The binder covers a patch of a KTSC domain-containing protein where a helix lies beside several strands. Hydrophobic side chains line the middle of this surface, with glutamates and arginines around its rim.

The target sequence: MLRQRVESSHIATVGYDEEQRIMEIVFRDGRVYHFLEVPPERVLSLLRAESKGRFFNAEIKPDFEYRAVGRRWG

The starting design, a 93-residue minibinder: NSAAERAVRRIAREVAENGGVLSEESADSMSVVLQDPELRRRFNRSVRRFRRKEKGKSKKERRKAIRKLESTIARLMVTGIMRKANEEEEAQQ

This is the structural model for those sequences.
């Protein structure tokens, strides 16, 4: 899974597994979530959004099932 | 419809109509893909496959093929963006 840091007040990193269509979100407080069956078009839109936090809350969280995966300790 | 999704649809239409010759606007949008030799090869293979399979398709089948091309373009752009971001981060360290 490829990951990148993003500029956002709430989101620290975005990752994507194109084969499984799993998007990973790591929040700045360390929470880690996997979003299931996310089409690459939606991931692209998130990466290009002016406000990634607003896009996430409006266009990702309501539309896809997700699982808490753990916490990044740092 | 985000600007990123509109760009993907525009690029797919240019591939379908112009045989993979991209306008300057589309080439700029695709720069993260076209500058990466592996991703550029994947794009070119997808274009060739689309063109080879285009003959004899119904209107419905052609629309489905274009949507598949859109999905491929989106995957390549996501990978290209993430690779470029990580390369830039490594160069700063």

The binder lays its fourth helix across the patch, with smaller contributions from its N-terminal end and third helix. All structures and binding effects here are inferred by computation, not observed. Each mutant is built on the best design so far, called the reference, and compared with it.

## Mutant 1: Val47Ile and Glu54Leu

Binder Val47 and Glu54 lie in the third helix, and neither makes lasting contact with the target. Val47Ile with Glu54Leu is expected to leave binding about as it is. The new side chains also stay clear of the target, which probably explains the indifference. The starting design remains the reference.

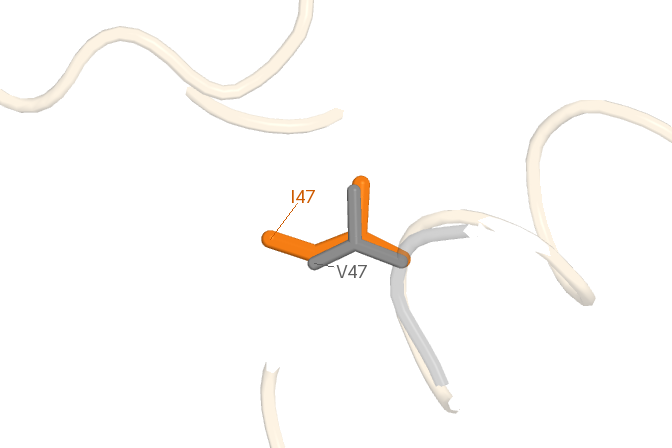
Val47Ile has no target residue near enough to draw; close-ups show old side chains in gray, new ones in orange and target residues in blue. Dashes in these pictures mark polar contacts in a single prediction; some don't hold up in repeat predictions, and the text doesn't count them.

## Mutant 2: Ala74Val and Val78Ala

In the binder's fourth helix, Ala74 rests against target Pro40 and Glu41, and Val78 against target Tyr16, Val43 and Leu44. Versus the reference, Ala74Val with Val78Ala is predicted to bind far worse. No reliable bound arrangement emerges. A branched valine may crowd position 74, while alanine may leave a hydrophobic hollow at 78.

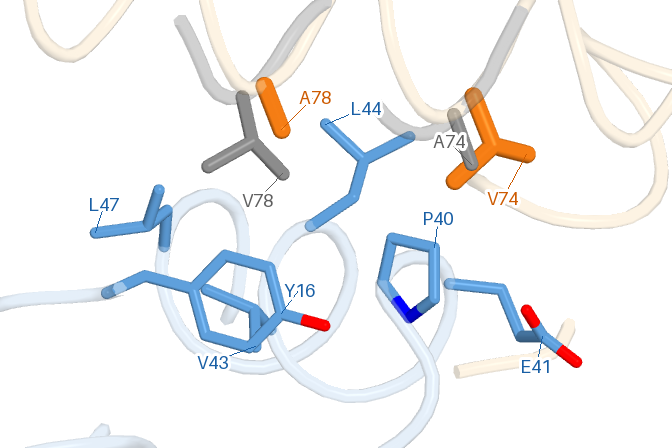
Ala74Val and Val78Ala with target Tyr16, Pro40, Glu41, Val43 and Leu44.

## Mutant 3: Glu5Tyr and Val8Ala

In the first helix, binder Glu5 leans on target Glu41, and Val8 grazes target Leu44. With Glu5Tyr and Val8Ala applied, binding is presumably much reduced. The model cannot place this mutant with confidence. Such modest original contacts hardly explain the loss, though shrinking Val8 might loosen the binder's own fold.

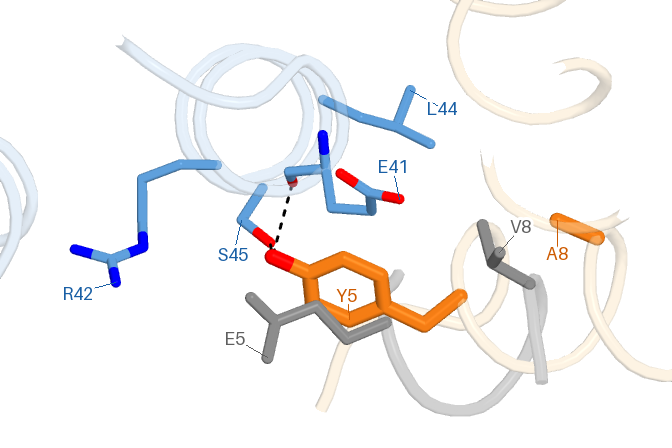
Glu5Tyr and Val8Ala near target Glu41, Leu44 and Ser45.

## Mutant 4: Arg42Asn and Ala74Val

Binder Arg42 reaches from the third helix to form a salt bridge with target Glu18, while Ala74 meets target Pro40 and Glu41. The Arg42Asn, Ala74Val mutant is computed to be a far worse binder than the reference, and its placement is uncertain. Asparagine cannot supply the positive charge, but Ala74Val is shared with mutant 2, which raises the suspicion of crowding at 74.

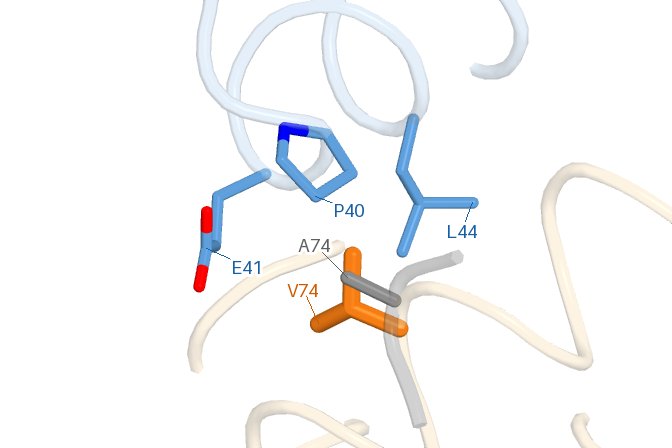
Ala74Val beside target Pro40, Glu41 and Leu44.

## Mutant 5: Ile81Lys and Met82Tyr

Binder Ile81 lies against target Leu47 and Arg48. Its neighbour Met82 spans target Leu2, Gln4, Val14, Gly15 and Leu47. Introduced into the reference, Ile81Lys and Met82Tyr produce a large predicted loss in binding, with no dependable model of the complex. Lysine would bring positive charge toward target Arg48, and a rigid tyrosine ring may not fit where flexible methionine does.

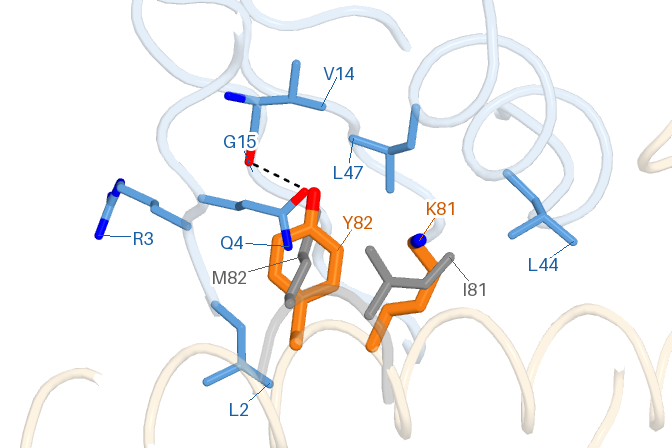
Ile81Lys and Met82Tyr with target Leu2, Gln4, Val14, Gly15 and Leu47.

## Mutant 6: Glu70Ala and Asn86Asp

Binder Glu70 only brushes target Glu41, whereas Asn86 hydrogen-bonds to the backbone of target Arg3. Modelled with the target, the Glu70Ala, Asn86Asp mutant is seemingly a much weaker binder, and it finds no convincing position. Aspartate matches asparagine in size but cannot donate a hydrogen bond from its side chain, which may matter against a strand's backbone. Glu70Ala could also contribute.

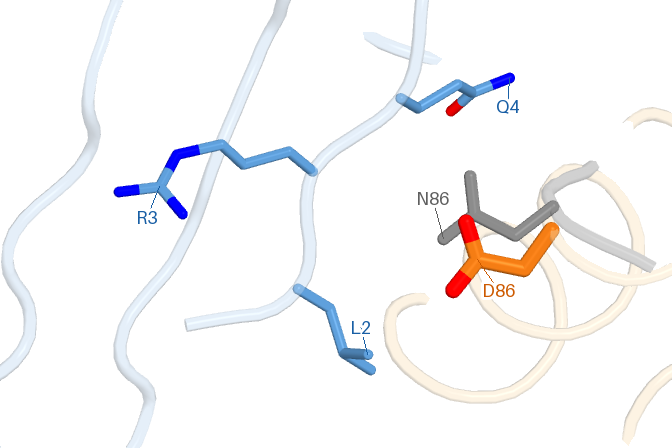
Asn86Asp beside target Leu2, Arg3 and Gln4.

## Mutant 7: Met82Ala and Gln93Thr

Binder Met82 stretches from the target's strands to its helix, while the terminal Gln93 has no lasting contact. Met82Ala with Gln93Thr is expected to weaken binding greatly. Ala82 still meets target Leu2 and Gln4 but falls short of Val14, Gly15 and Leu47, and binder Ala85 loses target Gln4. Since Thr93 also stays off the target, the vacated space at 82 is the likelier cause.

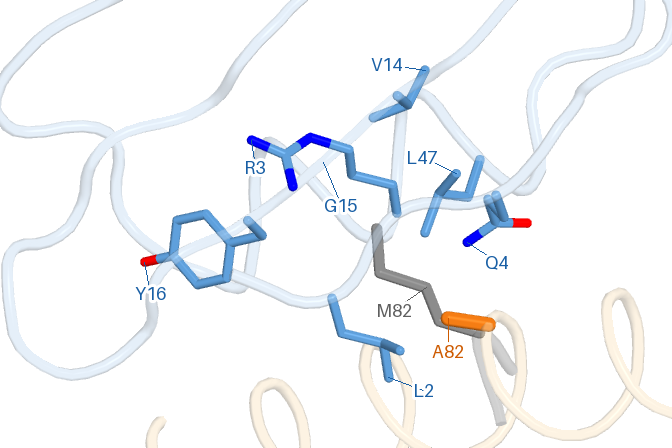
Met82Ala among target Leu2, Gln4, Val14, Gly15 and Leu47.

## Mutant 8: Thr79Tyr and Asn86Gln

Binder Thr79 lightly touches target Leu2 and Glu18, and Asn86 bonds to the target's Arg3 backbone. Versus the reference, Thr79Tyr with Asn86Gln binds far worse in the prediction. Tyr79 settles against target Leu2, but Gln86 merely skims that residue and loses the hydrogen bond. Binder Met82 also parts from target Gln4. Together with mutant 6, this suggests that position 86 needs both the amide and the length of asparagine, though neither mutant isolates it.

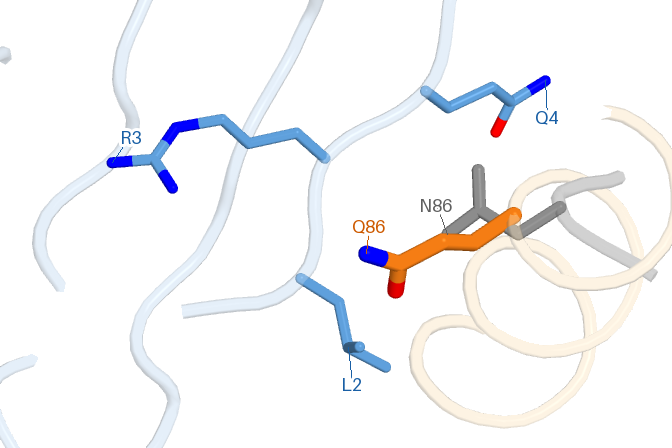
Asn86Gln next to target Leu2, Arg3 and Gln4.

## Mutant 9: Ala27Leu and Arg75Ala

Binder Ala27, in the second helix, is off the interface. Arg75 lies against target Glu18 and Pro40, forming a salt bridge with Glu18 but also approaching the positive target Arg21. With Ala27Leu and Arg75Ala applied, binding is presumably enhanced.

Ala75 still touches Glu18 and Pro40, while Leu27 stays off the target. Binder Ser71 switches its hydrogen bond from target Arg21 to Glu41, and Ile81 loses target Leu47. Relief of repulsion may outweigh the lost salt bridge, although Leu27 could help through the binder's fold. Both edits enter the reference.

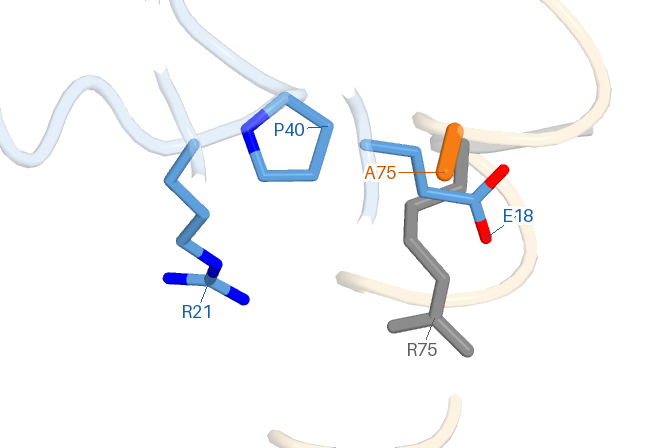
Arg75Ala with target Glu18, Arg21 and Pro40.

## Mutant 10: Met82Ala and Ala85Gly

Binder Met82 and Ala85, a helical turn apart, both touch target Gln4, with Met82 extending to Leu2, Val14, Gly15 and Leu47. The Met82Ala, Ala85Gly mutant is predicted to be a far worse binder than the reference. Ala82 again keeps only Leu2 and Gln4, and Gly85 has no stable contact. Glycine may destabilize the helix, but the repeat of mutant 7's result strengthens the case for a long side chain at 82.

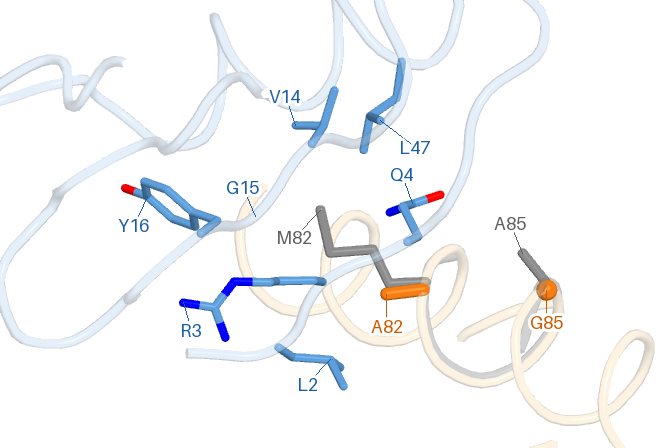
Met82Ala and Ala85Gly facing target Leu2, Gln4, Val14, Gly15 and Leu47.

## Mutant 11: Met77Ala and Gly80Tyr

Binder Met77 rests on target Leu44, and Gly80 has no regular partner on the target. Introduced into the reference, Met77Ala and Gly80Tyr produce essentially no net change in predicted binding. Ala77 still reaches Leu44, and Tyr80 stays off the target. Binder Thr79 gains contact with target Leu2, and Ile81 regains target Leu47. Methionine's length seems dispensable at 77, but neither edit is kept.

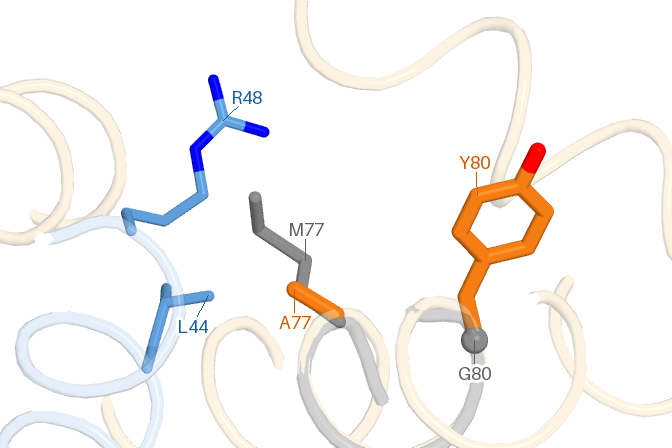
Met77Ala and Gly80Tyr near target Leu44 and Arg48.

## Mutant 12: Ala74Trp and Val78Ile

Binder Ala74 sits against target Pro40 and Glu41, and Val78 now touches target Leu47 as well as Tyr16, Val43 and Leu44. The modelled Ala74Trp, Val78Ile mutant is seemingly a much weaker binder, with no trustworthy docking position. Both edits add bulk where the proteins already meet. Tryptophan adds far more and may hold the two helices apart.

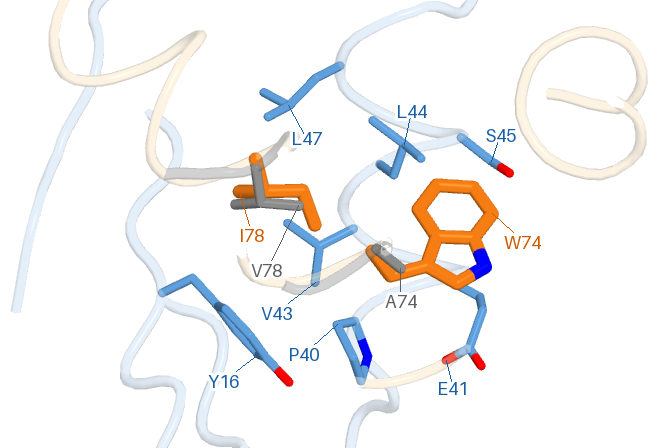
Ala74Trp and Val78Ile, laid onto the earlier design's pose, with target Tyr16, Pro40, Glu41, Val43, Leu44 and Leu47.

## Mutant 13: Ser71Arg and Ala74Ser

Binder Ser71 hydrogen-bonds to target Glu41, and Ala74 touches both that residue and target Pro40. Ser71Arg with Ala74Ser is expected to weaken binding sharply. Arg71 gives up the hydrogen bond, lies against Pro40 and comes close to target Arg21, so like charges may again be repelling. Ser74 keeps alanine's contacts, though its hydroxyl could be costly in a tight spot.

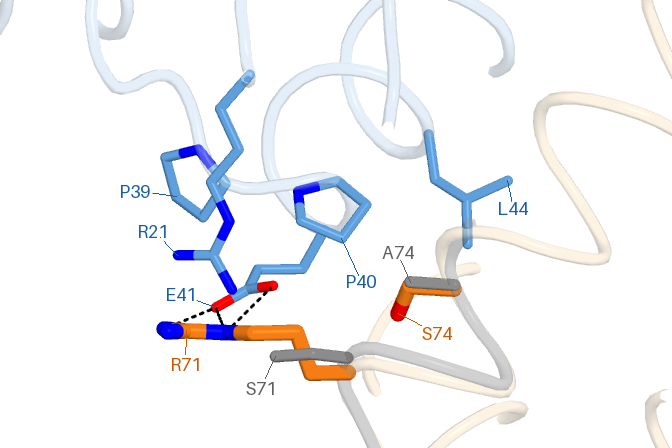
Ser71Arg and Ala74Ser with target Arg21, Pro40 and Glu41.

## Mutant 14: Gln35Ser and Val47Ile

Binder Gln35, in the second helix, and Val47, in the third, both lack persistent target contacts. Versus the reference, Gln35Ser with Val47Ile is predicted to bind better. Neither new residue engages the target, so the contacts do not explain the gain. Val47Ile was also part of the neutral mutant 1, but with a different partner and reference, so neither edit can be credited alone. Both are carried forward.

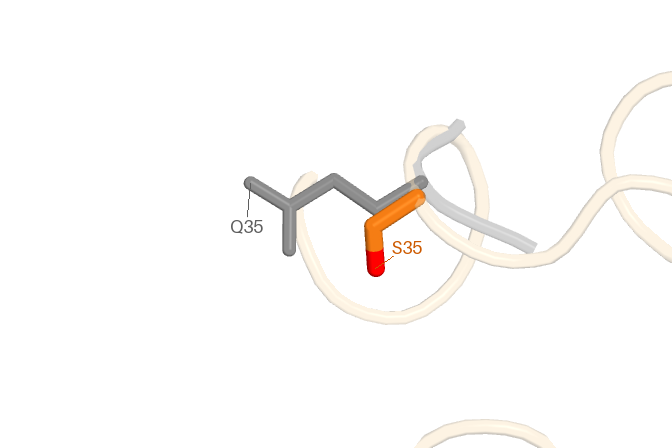
Gln35Ser, with no target residue close enough to show.

## Mutant 15: Ser71Asp and Met77Gln

Binder Ser71 bonds to target Glu41, and Met77 lies on target Leu44. With Ser71Asp and Met77Gln applied, binding is presumably maintained. Asp71 forms a salt bridge with target Arg21 and touches Pro40. Gln77 keeps Leu44 and hydrogen-bonds to target Arg48, as does the backbone of binder Ser29. These exposed polar contacts may only repay the lost serine bond and the cost of shedding water. The reference is unchanged.

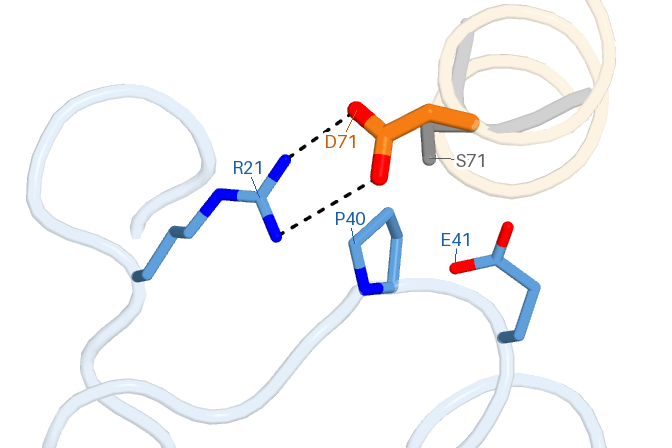
Ser71Asp beside target Arg21, Pro40 and Glu41.

## Mutant 16: Val8Pro and Val78Ile

Binder Val8 has marginal contact with target Leu44, while Val78 nestles among target Tyr16, Val43, Leu44 and Leu47. The Val8Pro, Val78Ile mutant is computed to be a far worse binder than the reference.

Pro8 meets Leu44, Ile78 adds target Pro40, and binder Met82 adds target Arg3. However, binder Ala4 loses target Leu44 and Arg48. Proline may distort the first helix, or isoleucine may overfill its site. More contacts need not mean a better fit.

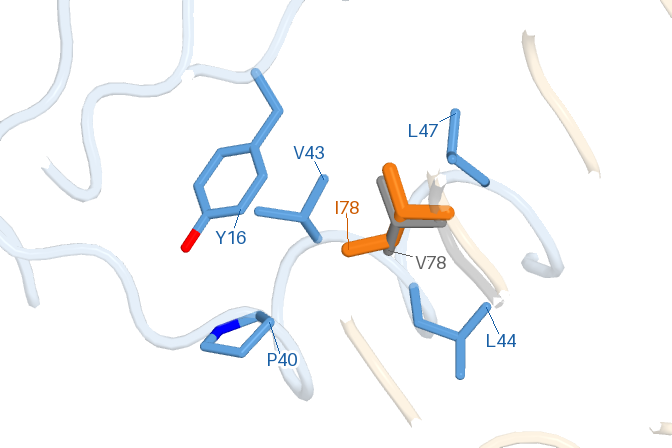
Val78Ile among target Tyr16, Pro40, Val43, Leu44 and Leu47.

## Mutant 17: Arg42His and Ala74Leu

Binder Arg42 pairs with target Glu18, and Ala74 adjoins target Pro40 and Glu41. Introduced into the reference, Arg42His and Ala74Leu produce a large loss in computed binding, leaving the bound position unresolved. Histidine is shorter than arginine and mostly uncharged, so the salt bridge probably suffers. Leucine, like valine and tryptophan, may be too large for position 74.

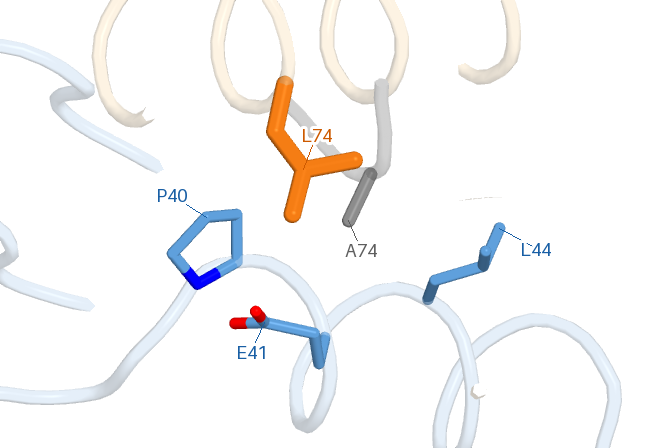
Ala74Leu near target Pro40, Glu41 and Leu44.

## Mutant 18: Arg42Asn and Ile81Val

Binder Arg42 supplies the salt bridge to target Glu18, and Ile81 leans on target Arg48. In the modelled complex, the Arg42Asn, Ile81Val mutant is seemingly a weaker binder. Asn42 loses touch with the target, Val81 trades Arg48 for target Leu47, and binder Val78 loses Leu47. Either the missing charge pair or the shifted packing could be responsible. The loss is milder than in mutant 4, which again hints that Ala74Val added to the damage there.

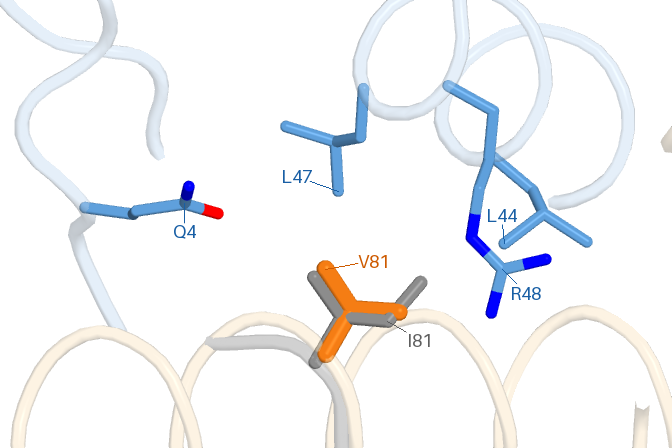
Ile81Val with target Gln4, Leu44, Leu47 and Arg48.

## What this target wants

The best design overall is mutant 14, carrying Ala27Leu, Gln35Ser, Val47Ile and Arg75Ala. It is predicted to bind far better than the starting design, and its interface is modelled with confidence.

Its sequence: NSAAERAVRRIAREVAENGGVLSEESLDSMSVVLSDPELRRRFNRSIRRFRRKEKGKSKKERRKAIRKLESTIAALMVTGIMRKANEEEEAQQ

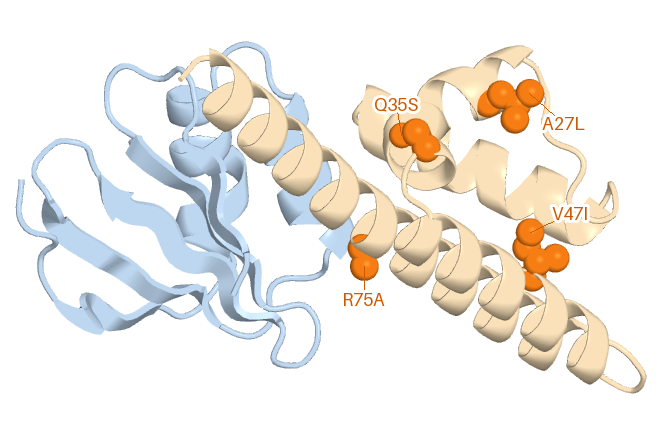
The final complex, with the target pale blue, the binder pale orange and the side chains that differ from the start as orange spheres.

Because edits came in pairs, preferences at single positions remain inferences. The predictions favor a fourth helix with closely matched side chains: alanine at 74 against target Pro40 and Glu41, valine at 78 among target Tyr16, Val43, Leu44 and Leu47, and isoleucine at 81 beside target Arg48. Position 82 appears to need a long, flexible, hydrophobic residue such as methionine to reach target Val14, Gly15 and Leu47. Position 77 is more forgiving, accepting alanine or glutamine in the pairs tried.

At the rim, the predictions favor keeping binder Asn86 for the target's Arg3 backbone and binder Arg42 for target Glu18. Binder Ser2 bonds to target Ser45, and Glu89 pairs with target Arg5, though neither is varied here. Near target Arg21, small uncharged residues suit binder positions 71 and 75, and aspartate is tolerated at 71.

The changes the models suggest avoiding are extra bulk at 74, a shortened or aromatic side chain at 82, positive charge near target Arg21 or Arg48, and alanine or proline at binder position 8.